# Substitutions in a minibinder against the PUA domain of glutamate 5-kinase 2

The target is the PUA domain of Bacillus subtilis glutamate 5-kinase 2.

Target sequence: EGEMILSDDCSRKITNGQSSLYLDGVQKIKGKFKSGSVVRLMDSKGTEIGLGIVNYSSVQLQEPEKKKELTNRALID

Starting binder: SRLVIRAARRMMREVAAGKEEAIYVMPSEASMEAELSDEELRELVREAERYIREVRGLSPLERSAFEIQRDILRRILERRRRRQ

Predicted starting complex, target first:
Amino acid sequence: EGEMILSDDCSRKITNGQSSLYLDGVQKIKGKFKSGSVVRLMDSKGTEIGLGIVNYSSVQLQEPEKKKELTNRALID
Amino acid sequence: SRLVIRAARRMMREVAAGKEEAIYVMPSEASMEAELSDEELRELVREAERYIREVRGLSPLERSAFEIQRDILRRILERRRRRQ
């Protein structure tokens, strides 16, 4: 079971119904998970504000090259 | 409850449209349980089931996104049924 701790800015965007989650909005990844898993999205107070279905594993999301690729993704939008 | 329903539907539309995201975001189970009526929960279940049945070209991960949301919604309904 996995969790992602989100920045306050990112948490507000998700609470307000905005759909994009940039990896730079993720302050901490807790737990180990595989692609396709459900992870808890947490604000800085430890409140679960949503769920994420991840398309990458916890290992992949922490790899330097993948992390850089995903951090820049929404800039194209 | 309007924000929660809209967020759940938005997730399903994004998946159905084939938008590739690193993470699909949906409402927490707690928020759906706290804010949605039985009728709204059943409505969302039917919508997820329709996507599973009717949308073509879904990857296994995309299909699982609909199944996960459906299963969470069903779990909430089952808990309510047991309390009554």

All structures and changes in binding described here are predictions, not measurements.

## Isoleucine 23 to glutamine, serine 28 to asparagine

The binder's strand residue Ile23 rests against target Met4, Leu21, Gly52 and Val54, and its loop residue Ser28 against Glu48 and Gly50. What happens when both become amides?

Result: The variant is expected to be a much weaker binder, with no reliable pose. Polar glutamine probably suits the hydrophobic patch poorly, though asparagine may contribute.

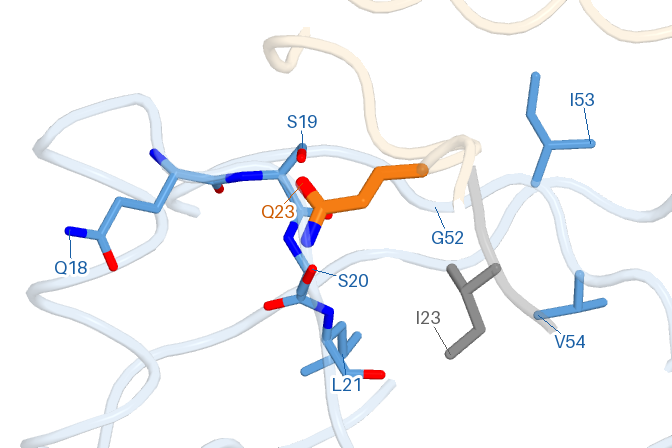
Isoleucine 23 to glutamine, overlaid on the earlier pose near target Leu21 and Val54 (old side chain gray, new orange, target blue). These views use one predicted model apiece and draw its polar contacts as dashes; some don't hold up in repeat predictions, and the text doesn't count them.

## Glutamate 21 to proline, isoleucine 23 to valine

In the loop before the binder's strand, Glu21 hydrogen-bonds through its backbone to target Asn55. How does proline do there, with valine in Ile23's hydrophobic patch?

Result: Much stronger binding is predicted, and this variant becomes the incumbent. Pro21 keeps the bond and adds packing on target Ser20, while Val23 retains the patch and gains a backbone bond to target Leu21. Loop stiffening may help, but neither substitution is tested alone.

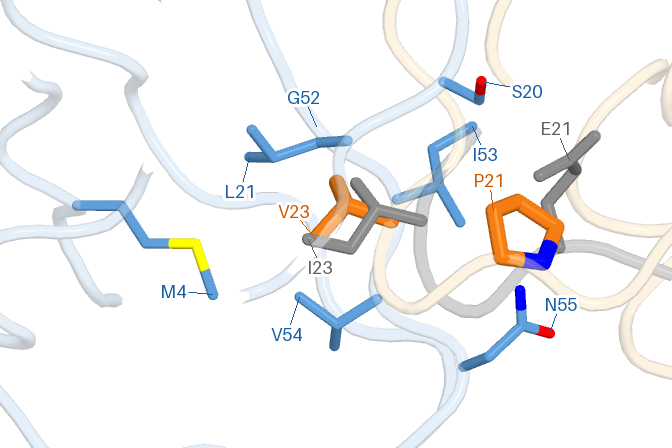
Glutamate 21 to proline and isoleucine 23 to valine, near target Ser20, Leu21 and Asn55.

## Alanine 22 to proline

Binder loop residue Ala22 touches target Leu23 and makes backbone bonds with Leu21 and Asn55. What does a second proline do?

Result: Expected to be a stronger binder, it becomes the incumbent. Pro22 keeps the Asn55 bond and packs against target Tyr22 and Leu70, although binder Glu20 loses its salt bridge to target Arg73. The ring probably holds the loop in a useful shape.

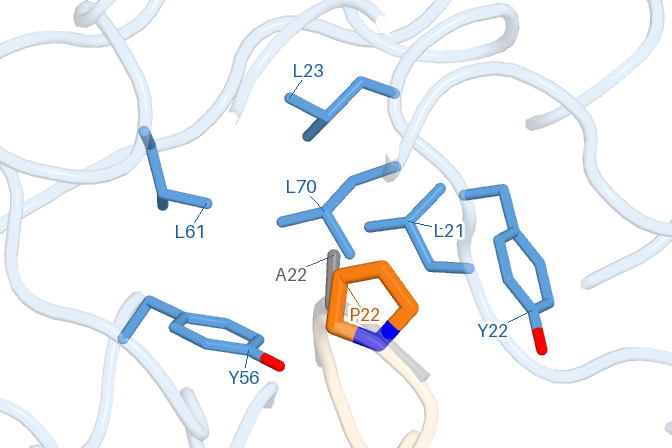
Alanine 22 to proline, near target Tyr22, Leu23 and Leu70.

## Valine 23 to isoleucine, isoleucine 68 to leucine

Binder Val23 fills the hydrophobic patch, while Ile68, in the fourth helix, lies against target Val38 and Ile53. How do close chemical relatives fare?

Result: Predicted binding is much weaker. Both residues keep their packing partners, but position 23 loses its backbone bond to target Leu21. Leucine's different branching may fit poorly, though the contacts do not settle the cause.

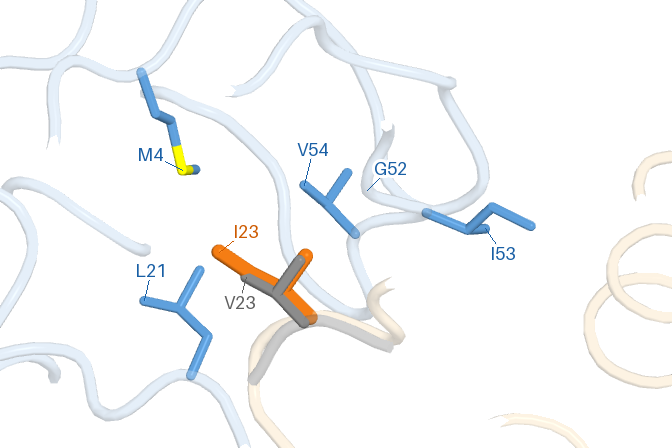
Valine 23 to isoleucine, near target Met4, Leu21 and Val54.

## Proline 22 to isoleucine, methionine 26 to leucine, alanine 65 to glutamate, isoleucine 68 to lysine

Binder Pro22 meets target Tyr22 and Leu70, and strand residue Met26 pairs with Leu51. In the fourth helix, Ala65 grazes target Ile53 and Ile68 packs against it. What if all four change?

Result: A much weaker binder is expected, and no dependable pose emerges. Charges beside hydrophobic Ile53 are one plausible cause, a looser loop another.

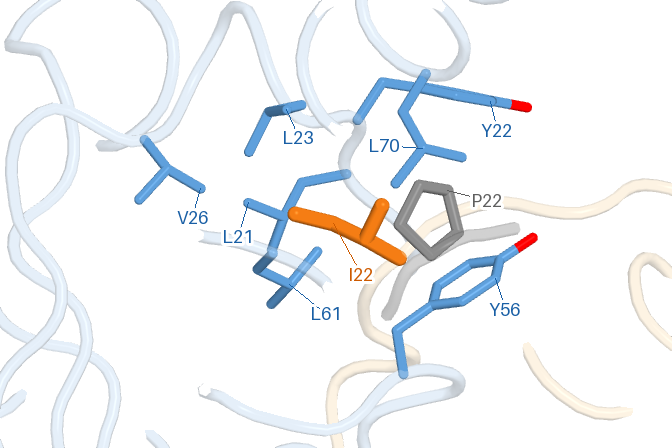
Proline 22 to isoleucine, near target Tyr22, Leu23 and Leu70.

## Proline 22 to methionine, isoleucine 68 to leucine

Binder Pro22 leans on target Tyr22 and Leu70, and Ile68 on Val38 and Ile53. How do other hydrophobic residues compare?

Result: This variant is expected to be a far weaker binder. Met22 reaches target Leu21, Leu23, Leu61 and Leu70, but binder Pro21 loses its packing. Loop shape may matter more than added contact, although Leu68, with unchanged partners, is again a suspect.

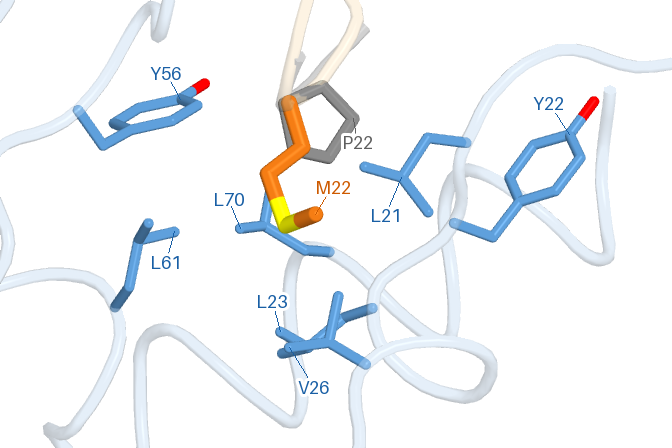
Proline 22 to methionine, near target Leu21, Leu23, Leu61 and Leu70.

## Isoleucine 5 to leucine, arginine 10 to methionine

In the binder's first helix, Ile5 has no lasting target contact and Arg10 touches target Ser19. What follows from replacing both?

Result: Predicted binding is about the same, and the incumbent stays. Leu5 remains uninvolved and Met10 still touches Ser19, suggesting that this contact needs no charge.

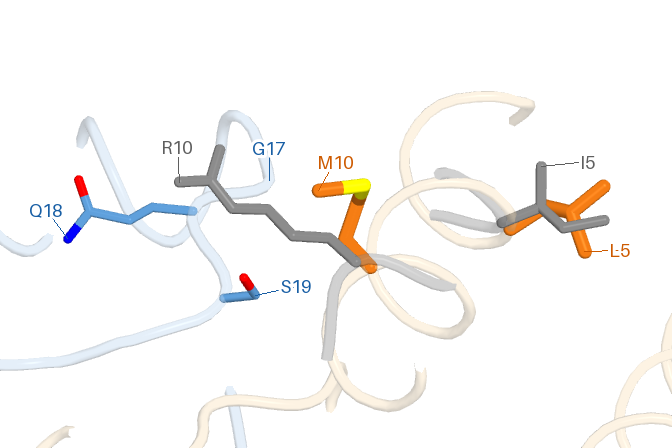
Isoleucine 5 to leucine and arginine 10 to methionine, with target Gly17, Gln18 and Ser19.

## Glutamate 14 to leucine, tyrosine 24 to phenylalanine, serine 28 to arginine, alanine 65 to phenylalanine

Binder Glu14, in the first helix, hydrogen-bonds to target Ser20, and strand residue Tyr24 lies on Ile53 and Asn55. Binder Ser28 touches target Gly50, and Ala65 brushes Ile53. How does this more hydrophobic set, with one arginine, fare?

Result: Binding is expected to be much weaker. Phe24 keeps its partners, Phe65 packs on target Ile53 and Arg28 shifts to Glu48 and Ile49. Leu14 cannot make glutamate's hydrogen bond, one possible cause among several.

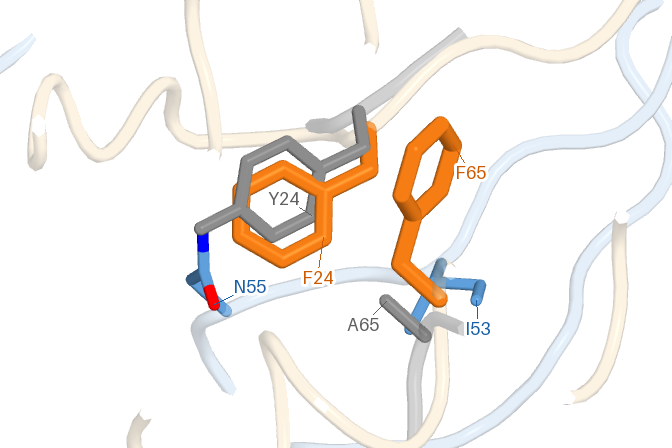
Tyrosine 24 and alanine 65 to phenylalanine, near target Ile53 and Asn55.

## Glutamate 35 to alanine

Glu35, in the binder's second helix, makes no persistent contact with the target. What does trimming it do?

Result: The variant is expected to be a weaker binder. Ala35 makes no steady contact either, yet binder Pro21 loses its packing and Val23 its bond to target Leu21. The contacts do not explain this distant effect.

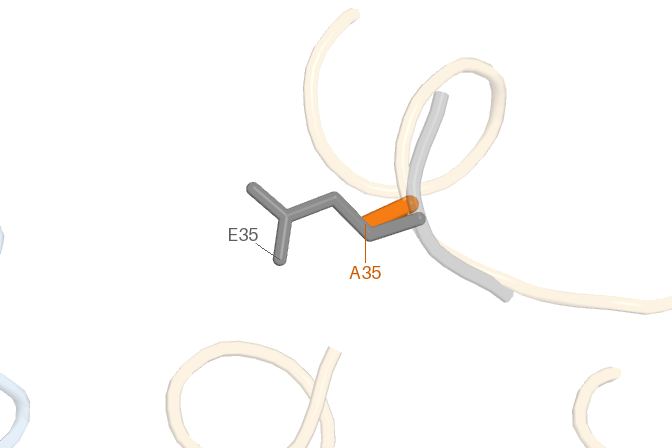
Glutamate 35 to alanine, with no target residue close enough to draw.

## Alanine 7 to leucine, proline 21 to asparagine, valine 23 to tyrosine, tyrosine 24 to threonine

Binder Ala7, in the first helix, touches target Gly17, and Pro21 touches Ser20 and Tyr22. Binder Val23 occupies the hydrophobic patch, and Tyr24 pairs with target Ile53. What comes of changing them together?

Result: Much weaker binding is predicted, without a credible pose. Tyrosine may be too large for the patch, but blame cannot be assigned.

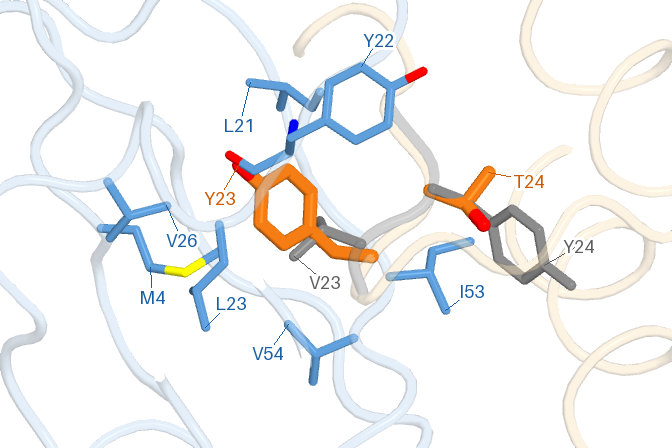
Valine 23 to tyrosine and tyrosine 24 to threonine, near target Leu21, Ile53 and Val54.

## Arginine 10 to threonine, glutamate 14 to tyrosine, tyrosine 24 to glutamine, serine 64 to proline

Binder Arg10 and Glu14 meet target Ser19 and Ser20, Tyr24 covers Ile53 and Asn55, and Ser64, in the fourth helix, grazes Gly36. How does this combination compare?

Result: It is expected to be a far weaker binder, and its placement is uncertain. Losing Glu14's hydrogen bond or Tyr24's ring could each contribute.

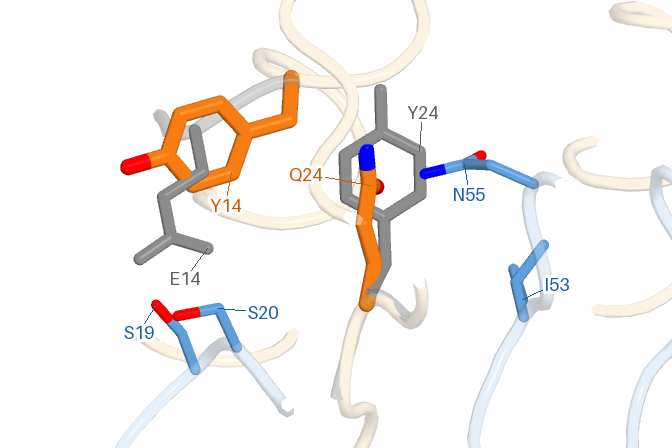
Glutamate 14 to tyrosine and tyrosine 24 to glutamine, near target Ser19, Ser20, Ile53 and Asn55.

## Proline 22 to glutamate

Binder Pro22 sits against target Tyr22 and Leu70. What does a charged residue do in its place?

Result: Predicted binding weakens sharply. Glu22 keeps the backbone bond to target Asn55 but lies against Leu23 and Leu70, and the loop loses its packing on target Tyr22. A flexible, charged residue probably suits these hydrophobic surroundings poorly.

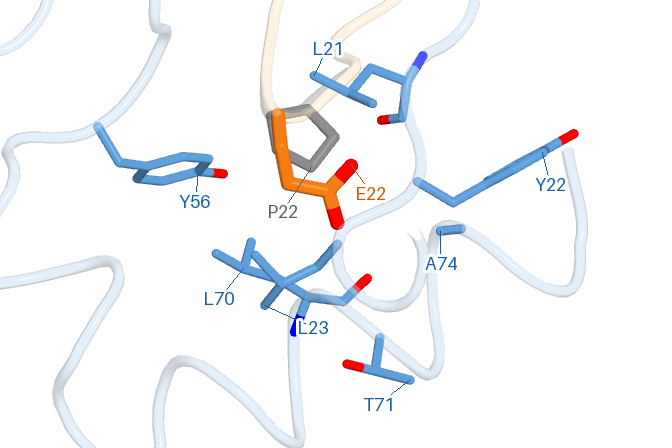
Proline 22 to glutamate, near target Tyr22, Leu23 and Leu70.

## Proline 22 to leucine, tyrosine 24 to valine

Binder Pro22 and Tyr24 form backbone bonds with target Asn55 and Ile53, respectively. What if aliphatic chains replace both rings?

Result: A much weaker binder is expected, with no trustworthy pose. This fits a preference for proline at 22, though valine's smaller surface may also matter.

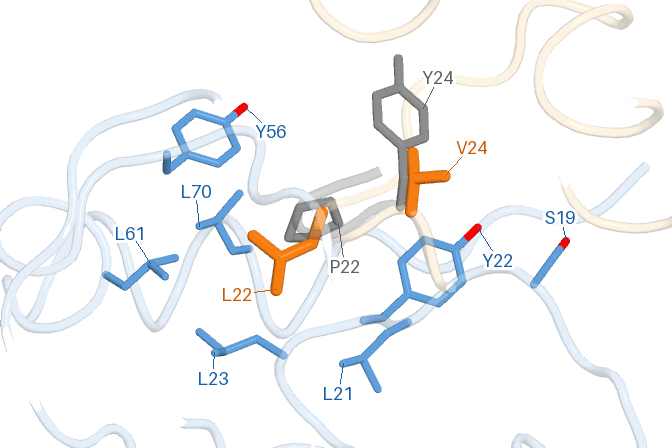
Proline 22 to leucine and tyrosine 24 to valine, with target Leu21, Tyr22 and Leu70.

## Leucine 3 to aspartate, valine 25 to glutamate

Binder Leu3, in the first helix, skims target Asn16, while strand residue Val25 nestles among Ile14, Ser20, Leu21 and Leu41. How do acidic replacements fare?

Result: The variant is expected to be a much weaker binder and finds no convincing pose. Burying Glu25's charge is the likelier cause, though it is not tested alone.

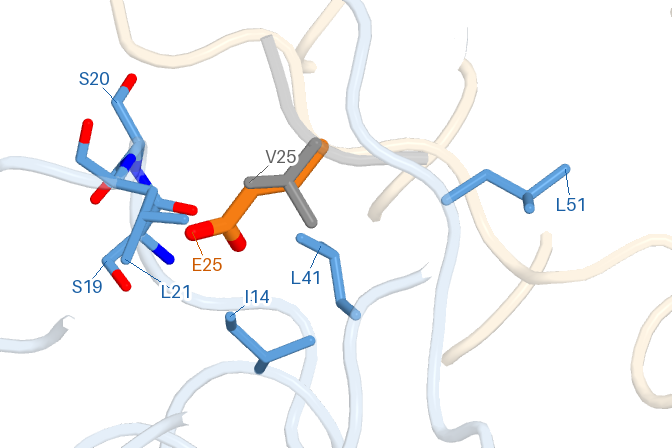
Valine 25 to glutamate, overlaid on the earlier pose near target Ile14, Leu21 and Leu41.

## Proline 27 to tyrosine

Just past the binder's strand, Pro27 lightly touches target Gly50 and Leu51. What does an aromatic residue do here?

Result: Far weaker binding is predicted, with no reliable pose. Tyrosine may crowd the target, or the loop may need proline's constraint.

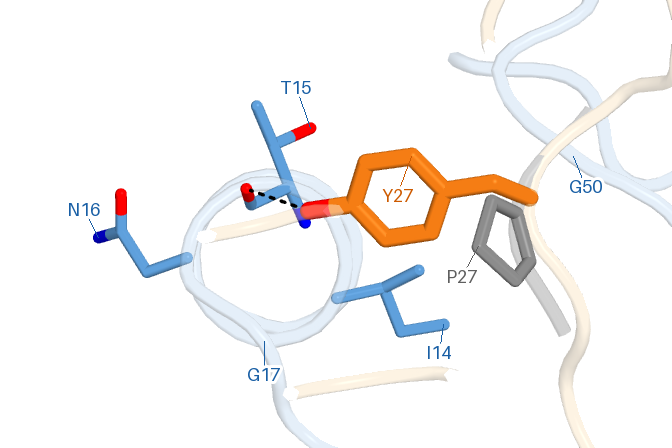
Proline 27 to tyrosine, near target Ile14, Thr15 and Gly50.

## Serine 64 to glutamate

Binder Ser64 only brushes target Gly36. What does a negative charge do at this edge?

Result: A weaker binder is expected. Glu64 is just as peripheral, but binder Pro21 and Val25 lose contact with target Ser20, and Val23 its bond to Leu21. No local contact explains this.

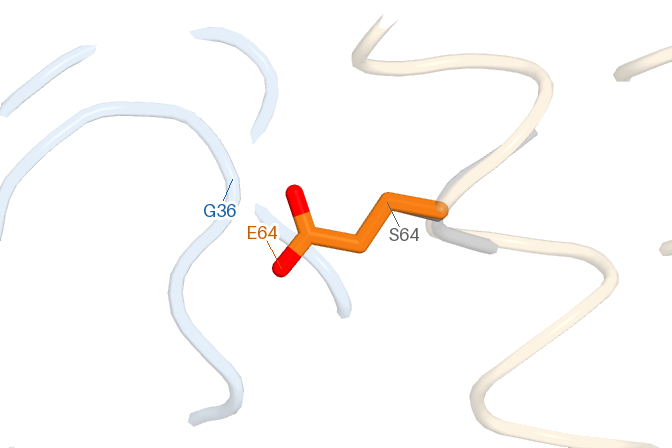
Serine 64 to glutamate, beside target Gly36.

## Proline 21 to aspartate

Binder Pro21 packs against target Ser20 and Tyr22 and bonds to Asn55. How does aspartate compare?

Result: It is expected to be a much weaker binder. The Asn55 bond survives, but the packing goes, as does binder Val23's bond to target Leu21. Proline probably supplies both contact surface and rigidity.

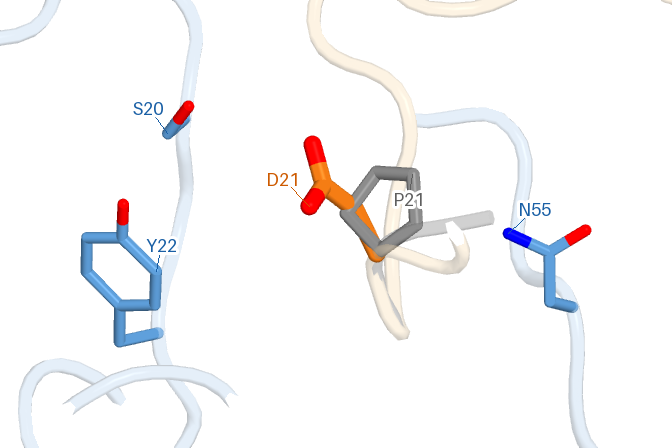
Proline 21 to aspartate, near target Ser20, Tyr22 and Asn55.

## Arginine 10 to asparagine, valine 23 to isoleucine, serine 64 to arginine, alanine 65 to proline

Binder Arg10 touches target Ser19, Val23 fills the hydrophobic patch, and Ser64 and Ala65 graze Gly36 and Ile53. What do these four substitutions do together?

Result: The variant is expected to be a stronger binder and becomes the incumbent. Pro65 packs on target Ile53, Ile23 keeps the patch and the Leu21 bond, and Asn10 and Arg64 make only glancing contact. None can be credited alone, but Ile23 is evidently tolerated, which adds to the suspicion of Leu68.

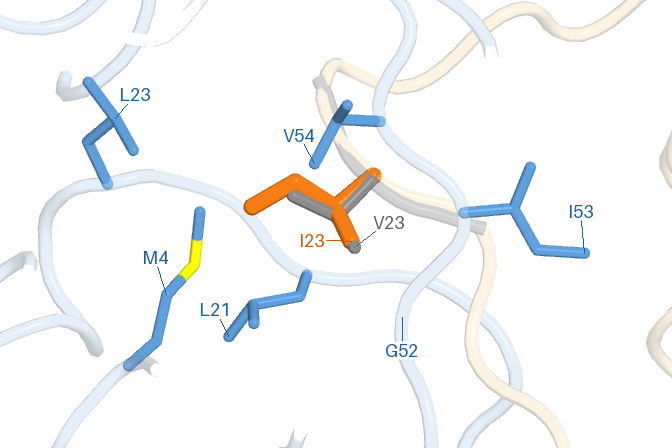
Valine 23 to isoleucine, near target Met4, Leu21 and Val54.

## Valine 25 to alanine

Binder Val25 contacts target Ile14, Ser19, Ser20 and Leu41. What does a smaller side chain do?

Result: Predicted binding is essentially unchanged, so the incumbent stays. Ala25 keeps Ile14 and Ser19 but loses Ser20 and Leu41. New hydrogen bonds from binder Asn10 to target Gly17 and Ser19 may compensate.

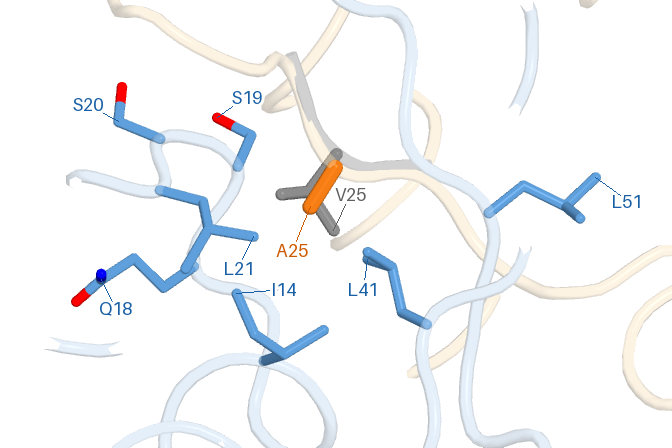
Valine 25 to alanine, near target Ile14, Ser19 and Leu41.

## The final design and what this target wants

The best design carries Asn10, Pro21, Pro22, Arg64 and Pro65, with Ile23 restored. It is expected to be a much stronger binder than the start, with a confidently modelled interface.

Final sequence: SRLVIRAARNMMREVAAGKEPPIYVMPSEASMEAELSDEELRELVREAERYIREVRGLSPLERRPFEIQRDILRRILERRRRRQ

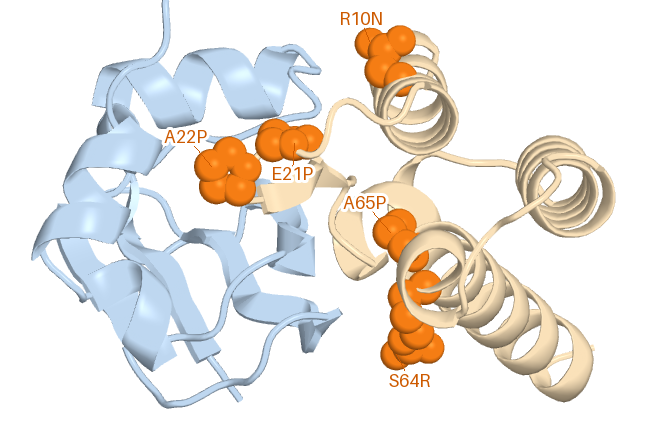
The final complex, target pale blue and binder pale orange, with side chains that differ from the start as orange spheres.

The predictions favor a binder whose residues 21 to 26 run along the target, making backbone bonds to Asn55, Ile53 and Leu51 on one side and Leu21 and Ser19 on the other. They favor prolines at 21 and 22 leading into the strand and at 27 leaving it. Position 23 suits valine or isoleucine against target Met4, Leu21 and Val54, and position 25 suits valine or alanine against target Ile14.

Binder Glu14, Tyr24 and Ile68 appear worth keeping, although they are only ever changed alongside other residues. Position 10 is permissive, and Pro65 fits against target Ile53.

The predictions disfavor acidic replacements for the prolines at 21 and 22, tyrosine at 27, glutamate at 64 and alanine at 35. Less certainly, they argue against polar or bulky residues at 23, charge at 25, and leucine or lysine at 68.